Engineer: The target is an acyl carrier protein from Alphaproteobacteria: MTGRTTVIDIANGVREVIEYHLGAAKAGMTEDARLTDLGADSIDLYELVMSLEEKFNINIDDRDAQRLTTVGDTIEFIKSRLS

The starting binder is a nanobody, numbered sequentially along its chain: EVQLLESGGGLVQPGGSLRLSCAASGRPISDYNIGWFRQAPGKGREFVATITMLGLFTYYGDSVKGRFTISRDNSKNTAYLQMNSLRAEDTAVYYCAAAGGGLLGLDRPERYDYWGQGTQVTVSS

The predicted pose of the binder on its target:
């Protein structure tokens, strides 16, 4: 229950935040999808990071943000901070 | 504990420019997100600009966007606020502030744990 449900909730939550800030590109939102290919500019990334921090109640600094290249990278990062 | 010291304030004509500095001591400035805030007489502290630890992101208040530029030089343990096209309404005491942690809320004064003493900027003809 706990670990599996939490992983599904994290992935859905991350995709929801990305969809909100970058637009409704669900078909293109594979784990390999690069955030820049989904339309993220620097301002979008800043707002995306803030939304993730708020949603998951975690801290994401510059160094962390640089590692968020793809949708999958983002999901894995959030999972690591919540474990 | 980081200590912050602002400098570069003064009297300037409308349309002029000033560059403020925020020198850190005690701790590396690279450990902190840096914000600039200002306070005019009888008003609360207004958000001016913020720059994140590595300088990856900057964010500006609507009233200064396009006129002010925040920057940092972590090798000199200093952050800067370049103020161009100054107006009378920019007259205020300018404070730099430091906050650890993430990016959420850096436009809010309560997010910052460490503050400088302030430097006066007066824009008058």
């Amino acid at each position: 229950m706990t670990g599996r449900t939490t992983v599904i909730d994290i992935a859905n939550g991350v995709r929801e935040v990305i969809e909100y800030h970058l637009g409704a590109a669900k078909a293109g939102m594979t784990e390999d999808a690069r955030l820049t290919d989904l339309g993220a500019d620097s301002i979008d990334l800043y707002e995306l990071v803030m939304s993730l921090e708020e949603k998951f109640n975690i801290n994401i600094d510059d160094r962390d943000a640089q590692r968020l290249t793809t949708v999958g990278d983002t999901i894995e990062f959030i999972k690591s901070r919540l474990s | 504990e980081v200590q912050l010291l602002e400098s570069g304030g003064g009297l300037v004509q409308p349309g002029g420019s000033l560059r403020l500095s925020c020198a850190a001591s005690g701790r590396p400035i690279s450990d902190y997100n840096i914000g600039w805030f200002r306070q005019a007489p009888g008003k609360g502290r207004e958000f001016v600009a913020t720059i994140t630890m590595l300088g990856l992101f900057t964010y500006y208040g609507d009233s200064v966007k396009g006129r002010f530029t925040i920057s940092r030089d972590n090798s000199k343990n200093t952050a800067y606020l370049q103020m161009n096209s100054l107006r009378a309404e920019d007259t205020a005491v300018y404070y730099c502030a430091a906050a650890g942690g993430g990016l959420l809320g850096l436009d809010r004064p309560e997010r910052y744990d460490y503050w400088g003493q302030g430097t006066q900027v007066t824009v008058s003809s």

Where does it sit?

Analyst: On a largely helical surface. The binder's CDR2 hydrogen-bonds to target D62 through T52 and the backbone of residues 54 to 56. Binder F57 lies against target L45, Y46 and A65, while L103 and L104 in CDR3 cover target Y46, V49, M50, E53, E54 and D61. All structures and outcomes here are computed, with no experiment behind them. Each round is compared with the parent, the best design so far.

Engineer: The first round swaps G to Y at position 101 and L to H at position 104. Is that expected to raise or lower binding?

Analyst: Lower it, the prediction says. Binder G101 only grazes target N59 and D61; tyrosine rests on both and hydrogen-bonds to D64, R81 and the N59 backbone. Histidine also bonds to N59, but gives up leucine's packing on target M50, E53 and E54. That loss may outweigh the new bonds, though the swaps aren't separated.

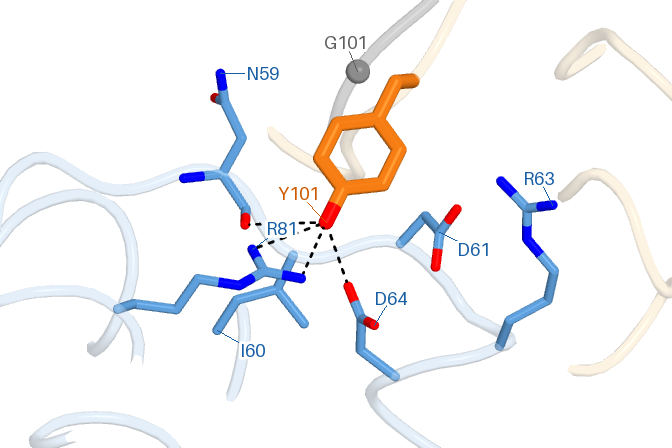
G to Y at position 101 near target N59, D61, D64 and R81, with the old side chain gray, the new one orange and target residues blue. These views use one predicted model apiece and draw its polar contacts as dashes; the description keeps to bonds found in a majority of the models.

Engineer: Are L to W at position 54 and G to V at position 102 predicted to make a weaker binder?

Analyst: Yes, far weaker by prediction, with no reliable placement on the target. Binder L54 normally packs against target D62 and R63, and G102 skims target E53 and the N59 to D61 loop. Either larger residue might crowd the interface.

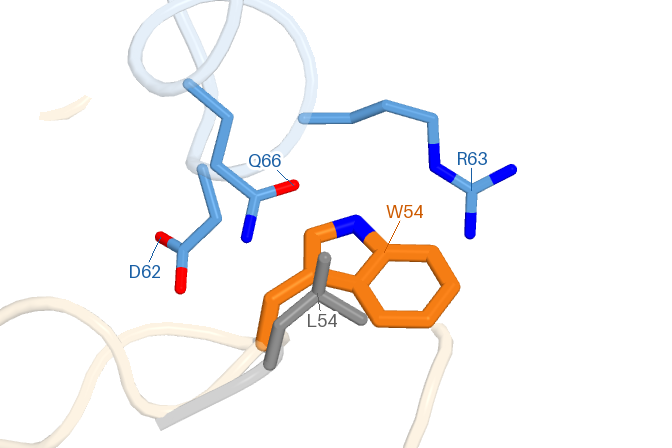
L to W at position 54, overlaid on the parent's pose beside target D62, R63 and Q66.

Engineer: With L to V at position 104, is predicted binding tighter or looser?

Analyst: Looser, in the model. Valine keeps the same target neighbours, M50, E53 and E54, and the backbone bond to E53, so the contacts don't explain it. Perhaps the shorter side chain covers them less fully.

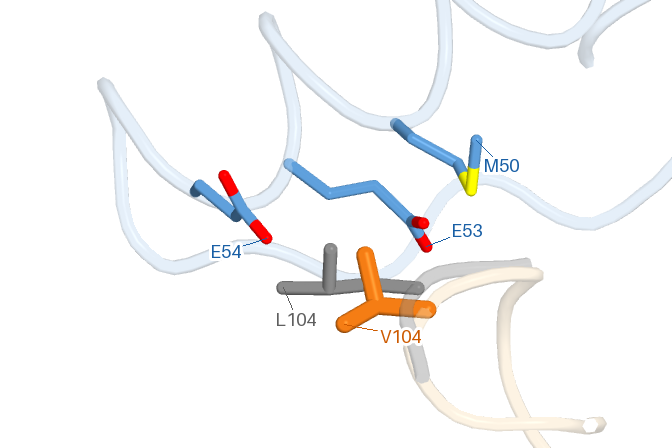
L to V at position 104 beside target M50, E53 and E54.

Engineer: Is the variant with E in place of L at position 103 worse?

Analyst: Yes, it is predicted to be far worse, and finds no convincing pose. Leucine lies on target Y46, V49 and D61. Glutamate would put a negative charge on a nonpolar patch flanked by acidic E53 and D61, a plausible mismatch.

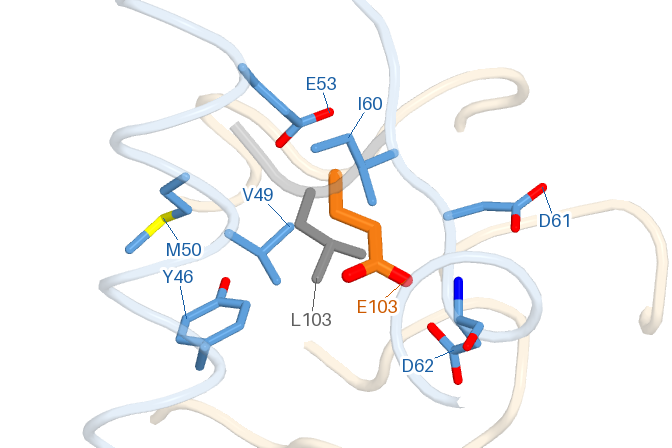
L to E at position 103, overlaid on the parent's pose near target Y46, V49, E53 and D61.

Engineer: Are F to W at position 57 and L to P at position 103 an improvement?

Analyst: Yes, a predicted improvement, and both carry forward into the new parent. Tryptophan keeps phenylalanine's contacts with target L45, Y46 and A65, reaches V49, and hydrogen-bonds to S42 and its backbone. Proline loses the D61 contact and the backbone bond to E53, having no amide hydrogen, but nestles against target Y46, V49, M50 and E53. Binder M53 gains packing and a backbone bond at target D62, while T52 stops packing there. The larger ring and stiffer loop could each help; neither is tested alone.

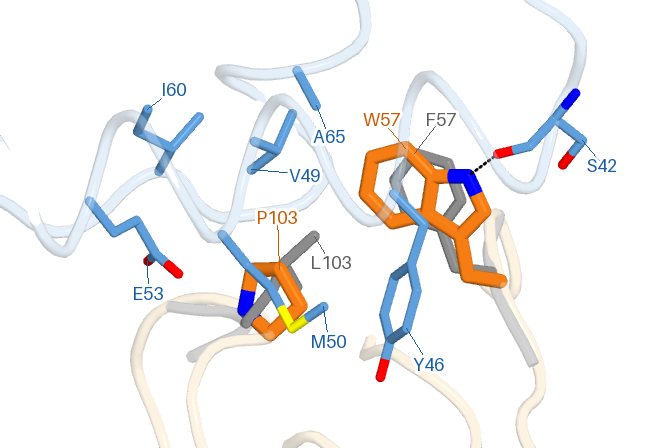
F to W at position 57 and L to P at position 103 among target S42, Y46, V49, M50, E53 and A65.

Engineer: Consider L to R at position 56. Is it predicted to raise, lower or preserve binding?

Analyst: It is expected to lower it sharply, leaving no dependable pose. Leucine packs on target D62 and Q66, with its backbone bonded to D62. A positive charge might seem suited to that acid, but the long, polar arginine may disturb the turn around it.

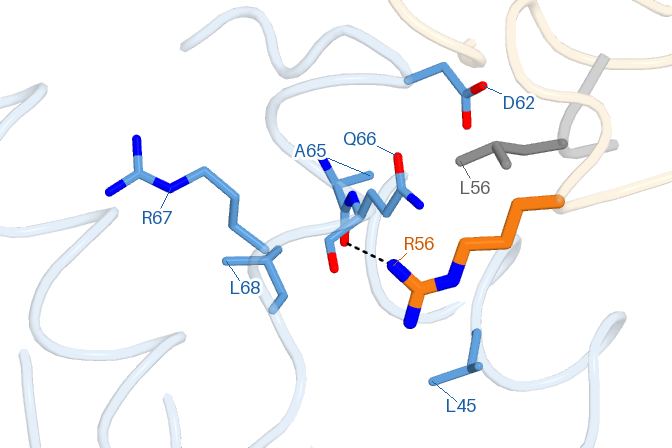
L to R at position 56 near target D62, A65, Q66 and R67.

Engineer: Would T to A at position 52 be expected to raise or lower binding?

Analyst: It is predicted to lower it a great deal, as the complex becomes uncertain. Threonine hydrogen-bonds to target D62, and alanine has no hydroxyl to offer. This lone swap suggests the bond helps seat CDR2.

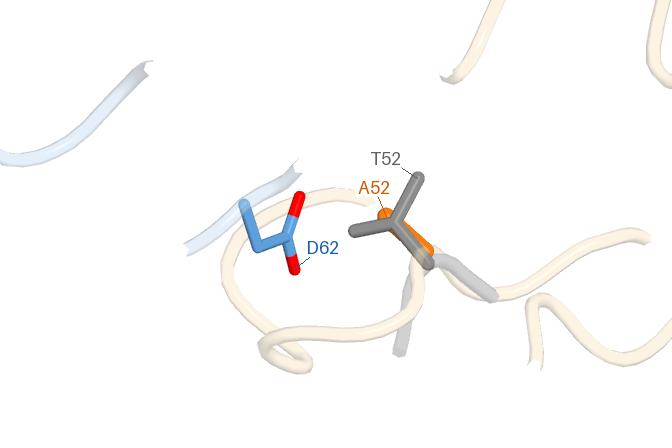
T to A at position 52, overlaid on the parent's pose beside target D62.

Engineer: Are G to R at position 101 and L to F at position 104 expected to weaken the binder?

Analyst: Yes, greatly, according to the prediction, which cannot place it confidently. Arginine adds length and charge beside target N59 and D61, and a rigid ring replaces leucine against target M50, E53 and E54. Either could be responsible.

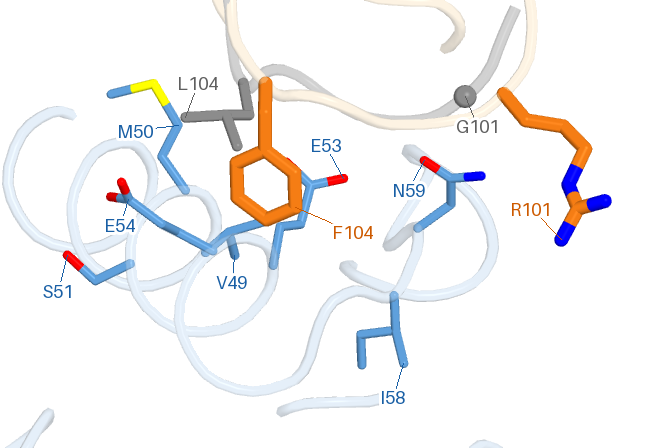
G to R at position 101 and L to F at position 104, overlaid on the parent's pose near target M50, E53, E54 and N59.

Engineer: And with G to S at position 101 alone, is modelled binding tighter or looser?

Analyst: Much looser in the model, again without a settled pose. Glycine's slight contact with target N59 and D61 doesn't explain this, and size is an incomplete answer, since the earlier tyrosine variant still docks. The loop may prefer a backbone shape that comes easily to glycine.

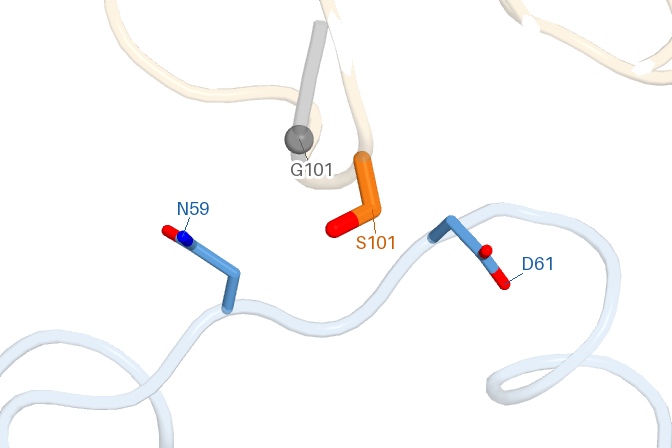
G to S at position 101 beside target N59 and D61.

Engineer: Is Y to I at position 59 worse than the parent?

Analyst: No, it is predicted to be better, and joins W57 and P103 in the new parent. Both side chains pack on target Y46, so the contacts give no clear reason. A compact nonpolar group may fit that ring more comfortably.

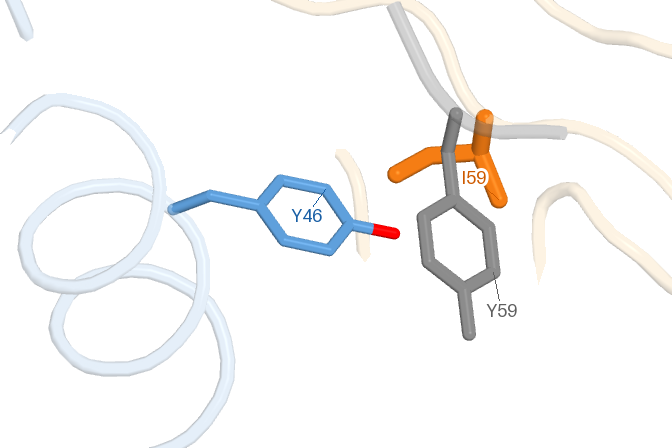
Y to I at position 59 beside target Y46.

Engineer: Is G to T at position 102 an improvement?

Analyst: No, a large predicted regression, with no trustworthy pose. Glycine brushes target E53, N59, I60 and D61. Threonine branches close to the backbone, like the valine tried earlier, and there may be no room for that here.

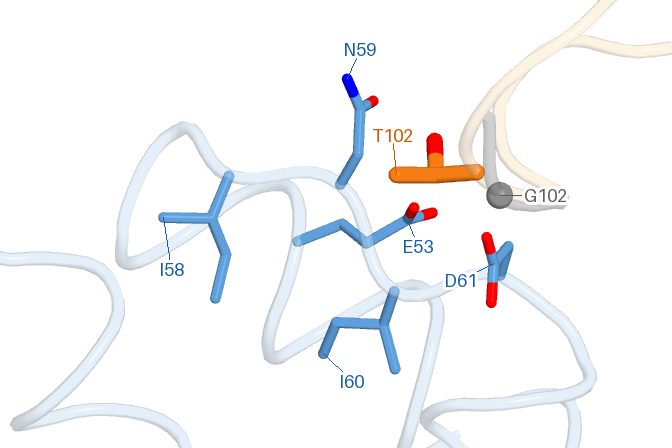
G to T at position 102, overlaid on the parent's pose near target E53, N59, I60 and D61.

Engineer: Consider L to Y at position 54 with P to G at position 103. What happens to predicted binding?

Analyst: It is expected to fall steeply. Tyrosine keeps leucine's contacts with target D62 and R63. Glycine makes backbone bonds to target Y46 and E53 but surrenders proline's packing on those residues, V49 and M50. Binder M53 lets go of D62, and the parent's salt bridge from binder D31 to target R63 disappears. Lost nonpolar cover is a plausible cause, though tyrosine may contribute.

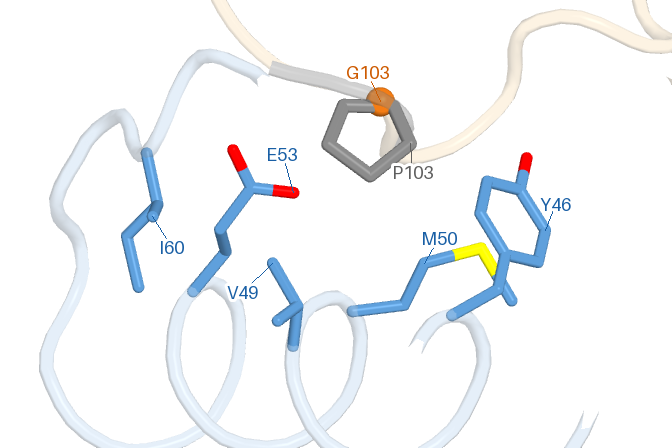
P to G at position 103 near target Y46, V49, M50 and E53.

Engineer: Would L to I at both positions 54 and 56 be expected to raise or lower binding?

Analyst: The prediction is that they lower it substantially. The isoleucines keep their backbone bonds to target D62 and their packing on D62, R63 and Q66. Binder T52 and W57 now pack on D62, but M53 no longer does, and W57 loses a hydrogen bond to target S42. Branching nearer the backbone may shift the whole turn.

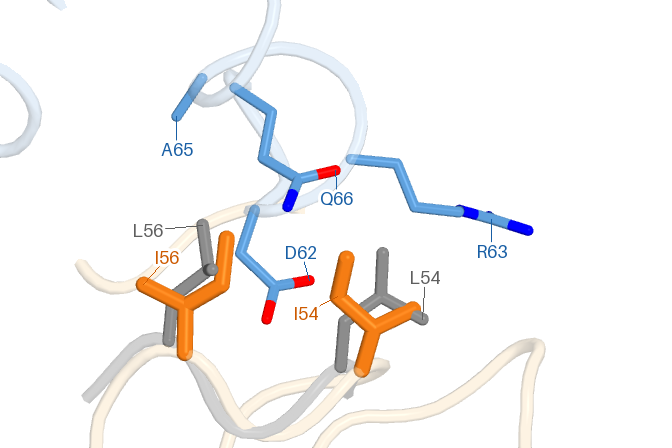
L to I at positions 54 and 56 beside target D62, R63, A65 and Q66.

Engineer: Are L to R at position 54 and P to Y at position 103 predicted to make a weaker binder?

Analyst: Yes, weaker by prediction. Arginine keeps leucine's contacts and bonds to target Q66, but brings its positive charge close to target R63, and the binder's D31 salt bridge is lost. Tyrosine leaves target M50, spreads onto I60, D61 and A65, and hydrogen-bonds to Y46, E53, D61 and D62. Repulsion may offset those gains, but the swaps can't be judged separately.

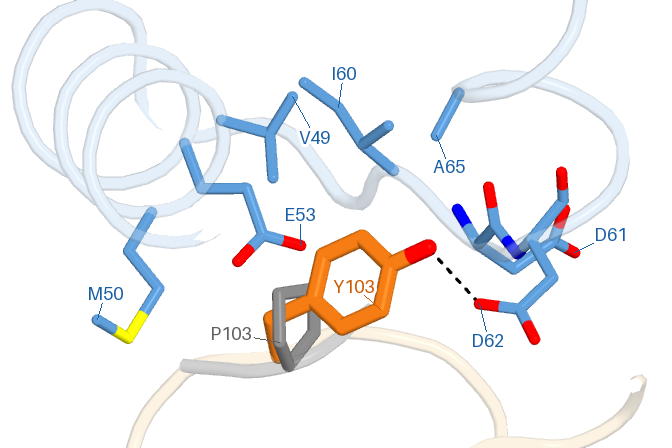
P to Y at position 103 near target V49, E53, I60, D61, D62 and A65.

Engineer: With G to M at position 101 and L to I at position 104, is computed binding tighter or looser?

Analyst: Far looser in the model, with no credible pose. Methionine replaces the glycine beside target N59 and D61, and isoleucine reshapes the side chain lying on target M50, E53 and E54. Single swaps at each position have already fared poorly, so either may matter.

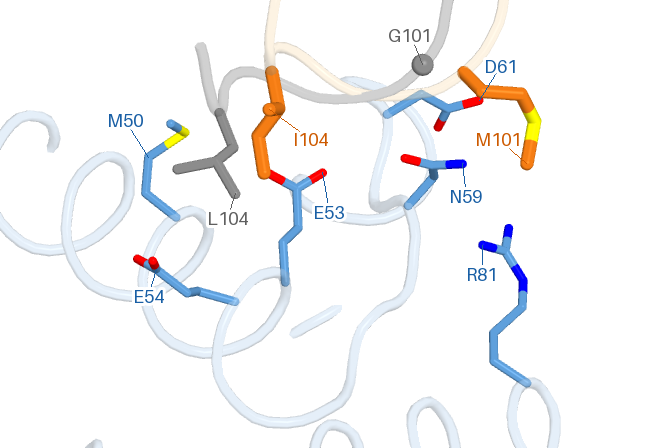
G to M at position 101 and L to I at position 104 near target M50, E53, E54, N59 and D61.

Engineer: Is the variant with M to A at position 53 and L to I at position 56 worse?

Analyst: Yes, it is predicted to be much worse. Alanine retains the backbone bond to target D62 but loses methionine's packing on D61 and D62. Isoleucine still touches target D62 and Q66, yet its backbone bond to D62 is gone, as is the binder's D31 salt bridge. Together they appear to loosen the modelled hold on D62.

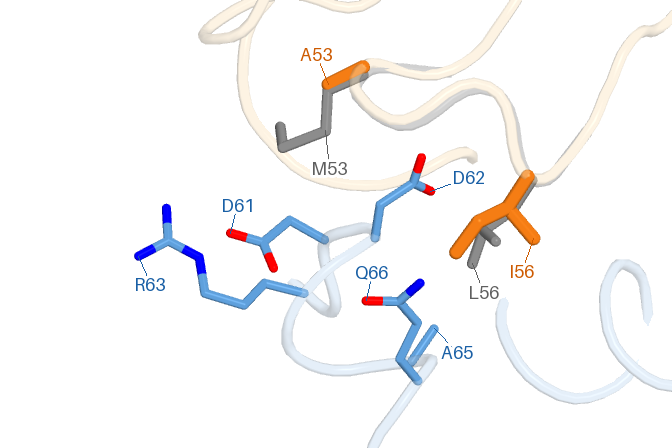
M to A at position 53 and L to I at position 56 near target D61, D62 and Q66.

Engineer: Is L to P at position 54 an improvement?

Analyst: No, a severe predicted regression, with no confident placement. Leucine packs on target D62 and R63 and bonds to D62 through its backbone. Proline lacks the amide hydrogen and restricts the turn, which probably disrupts that arrangement.

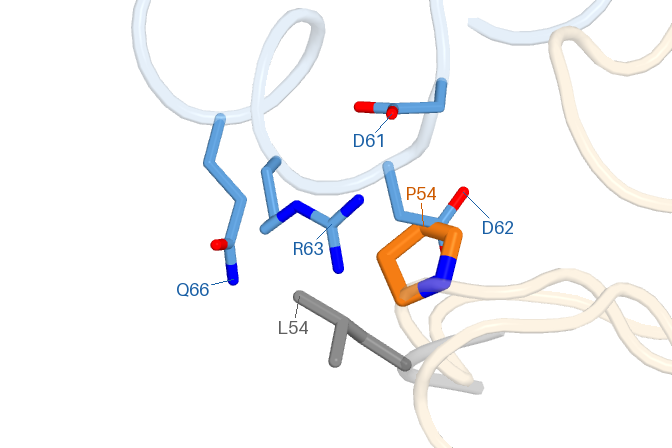
L to P at position 54, overlaid on the parent's pose beside target D61, D62 and R63.

Engineer: Which design comes out best overall?

Analyst: The one carrying F to W at position 57, Y to I at position 59 and L to P at position 103. It is predicted to be far better than the start, although confidence in its interface is only moderate. Its sequence is: EVQLLESGGGLVQPGGSLRLSCAASGRPISDYNIGWFRQAPGKGREFVATITMLGLWTIYGDSVKGRFTISRDNSKNTAYLQMNSLRAEDTAVYYCAAAGGGPLGLDRPERYDYWGQGTQVTVSS

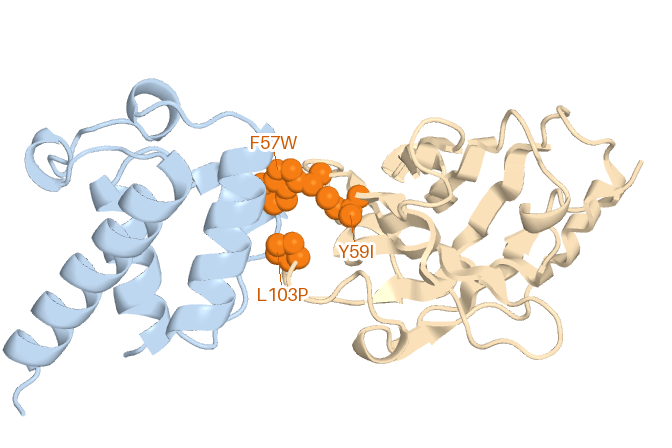
The whole final complex, with the target pale blue, the binder pale orange and side chains that differ from the start as orange spheres.

Engineer: What does this target want from a binder?

Analyst: The predictions favor a CDR2 turn wrapped around target D62, using the binder's T52 hydroxyl and the backbone of residues 53 to 56. They favor keeping M53, L54 and L56 for packing, with binder D31 opposite target R63.

On the target's L45, Y46, V49 and M50 patch, they favor nonpolar cover from the binder: W57, which also bonds to target S42, paired with P103, alongside compact I59 and leucine at 104. Binder positions 101 and 102 do best as glycine.

They argue against acid at binder position 103, arginine at 56, proline at 54, valine at 104 and removing the hydroxyl at 52. Less certainly, because these come in paired swaps, they disfavor isoleucine in the CDR2 turn and positive charge beside target R63. Extra hydrogen bonds are no guarantee of a better prediction when existing packing or charge pairing is lost.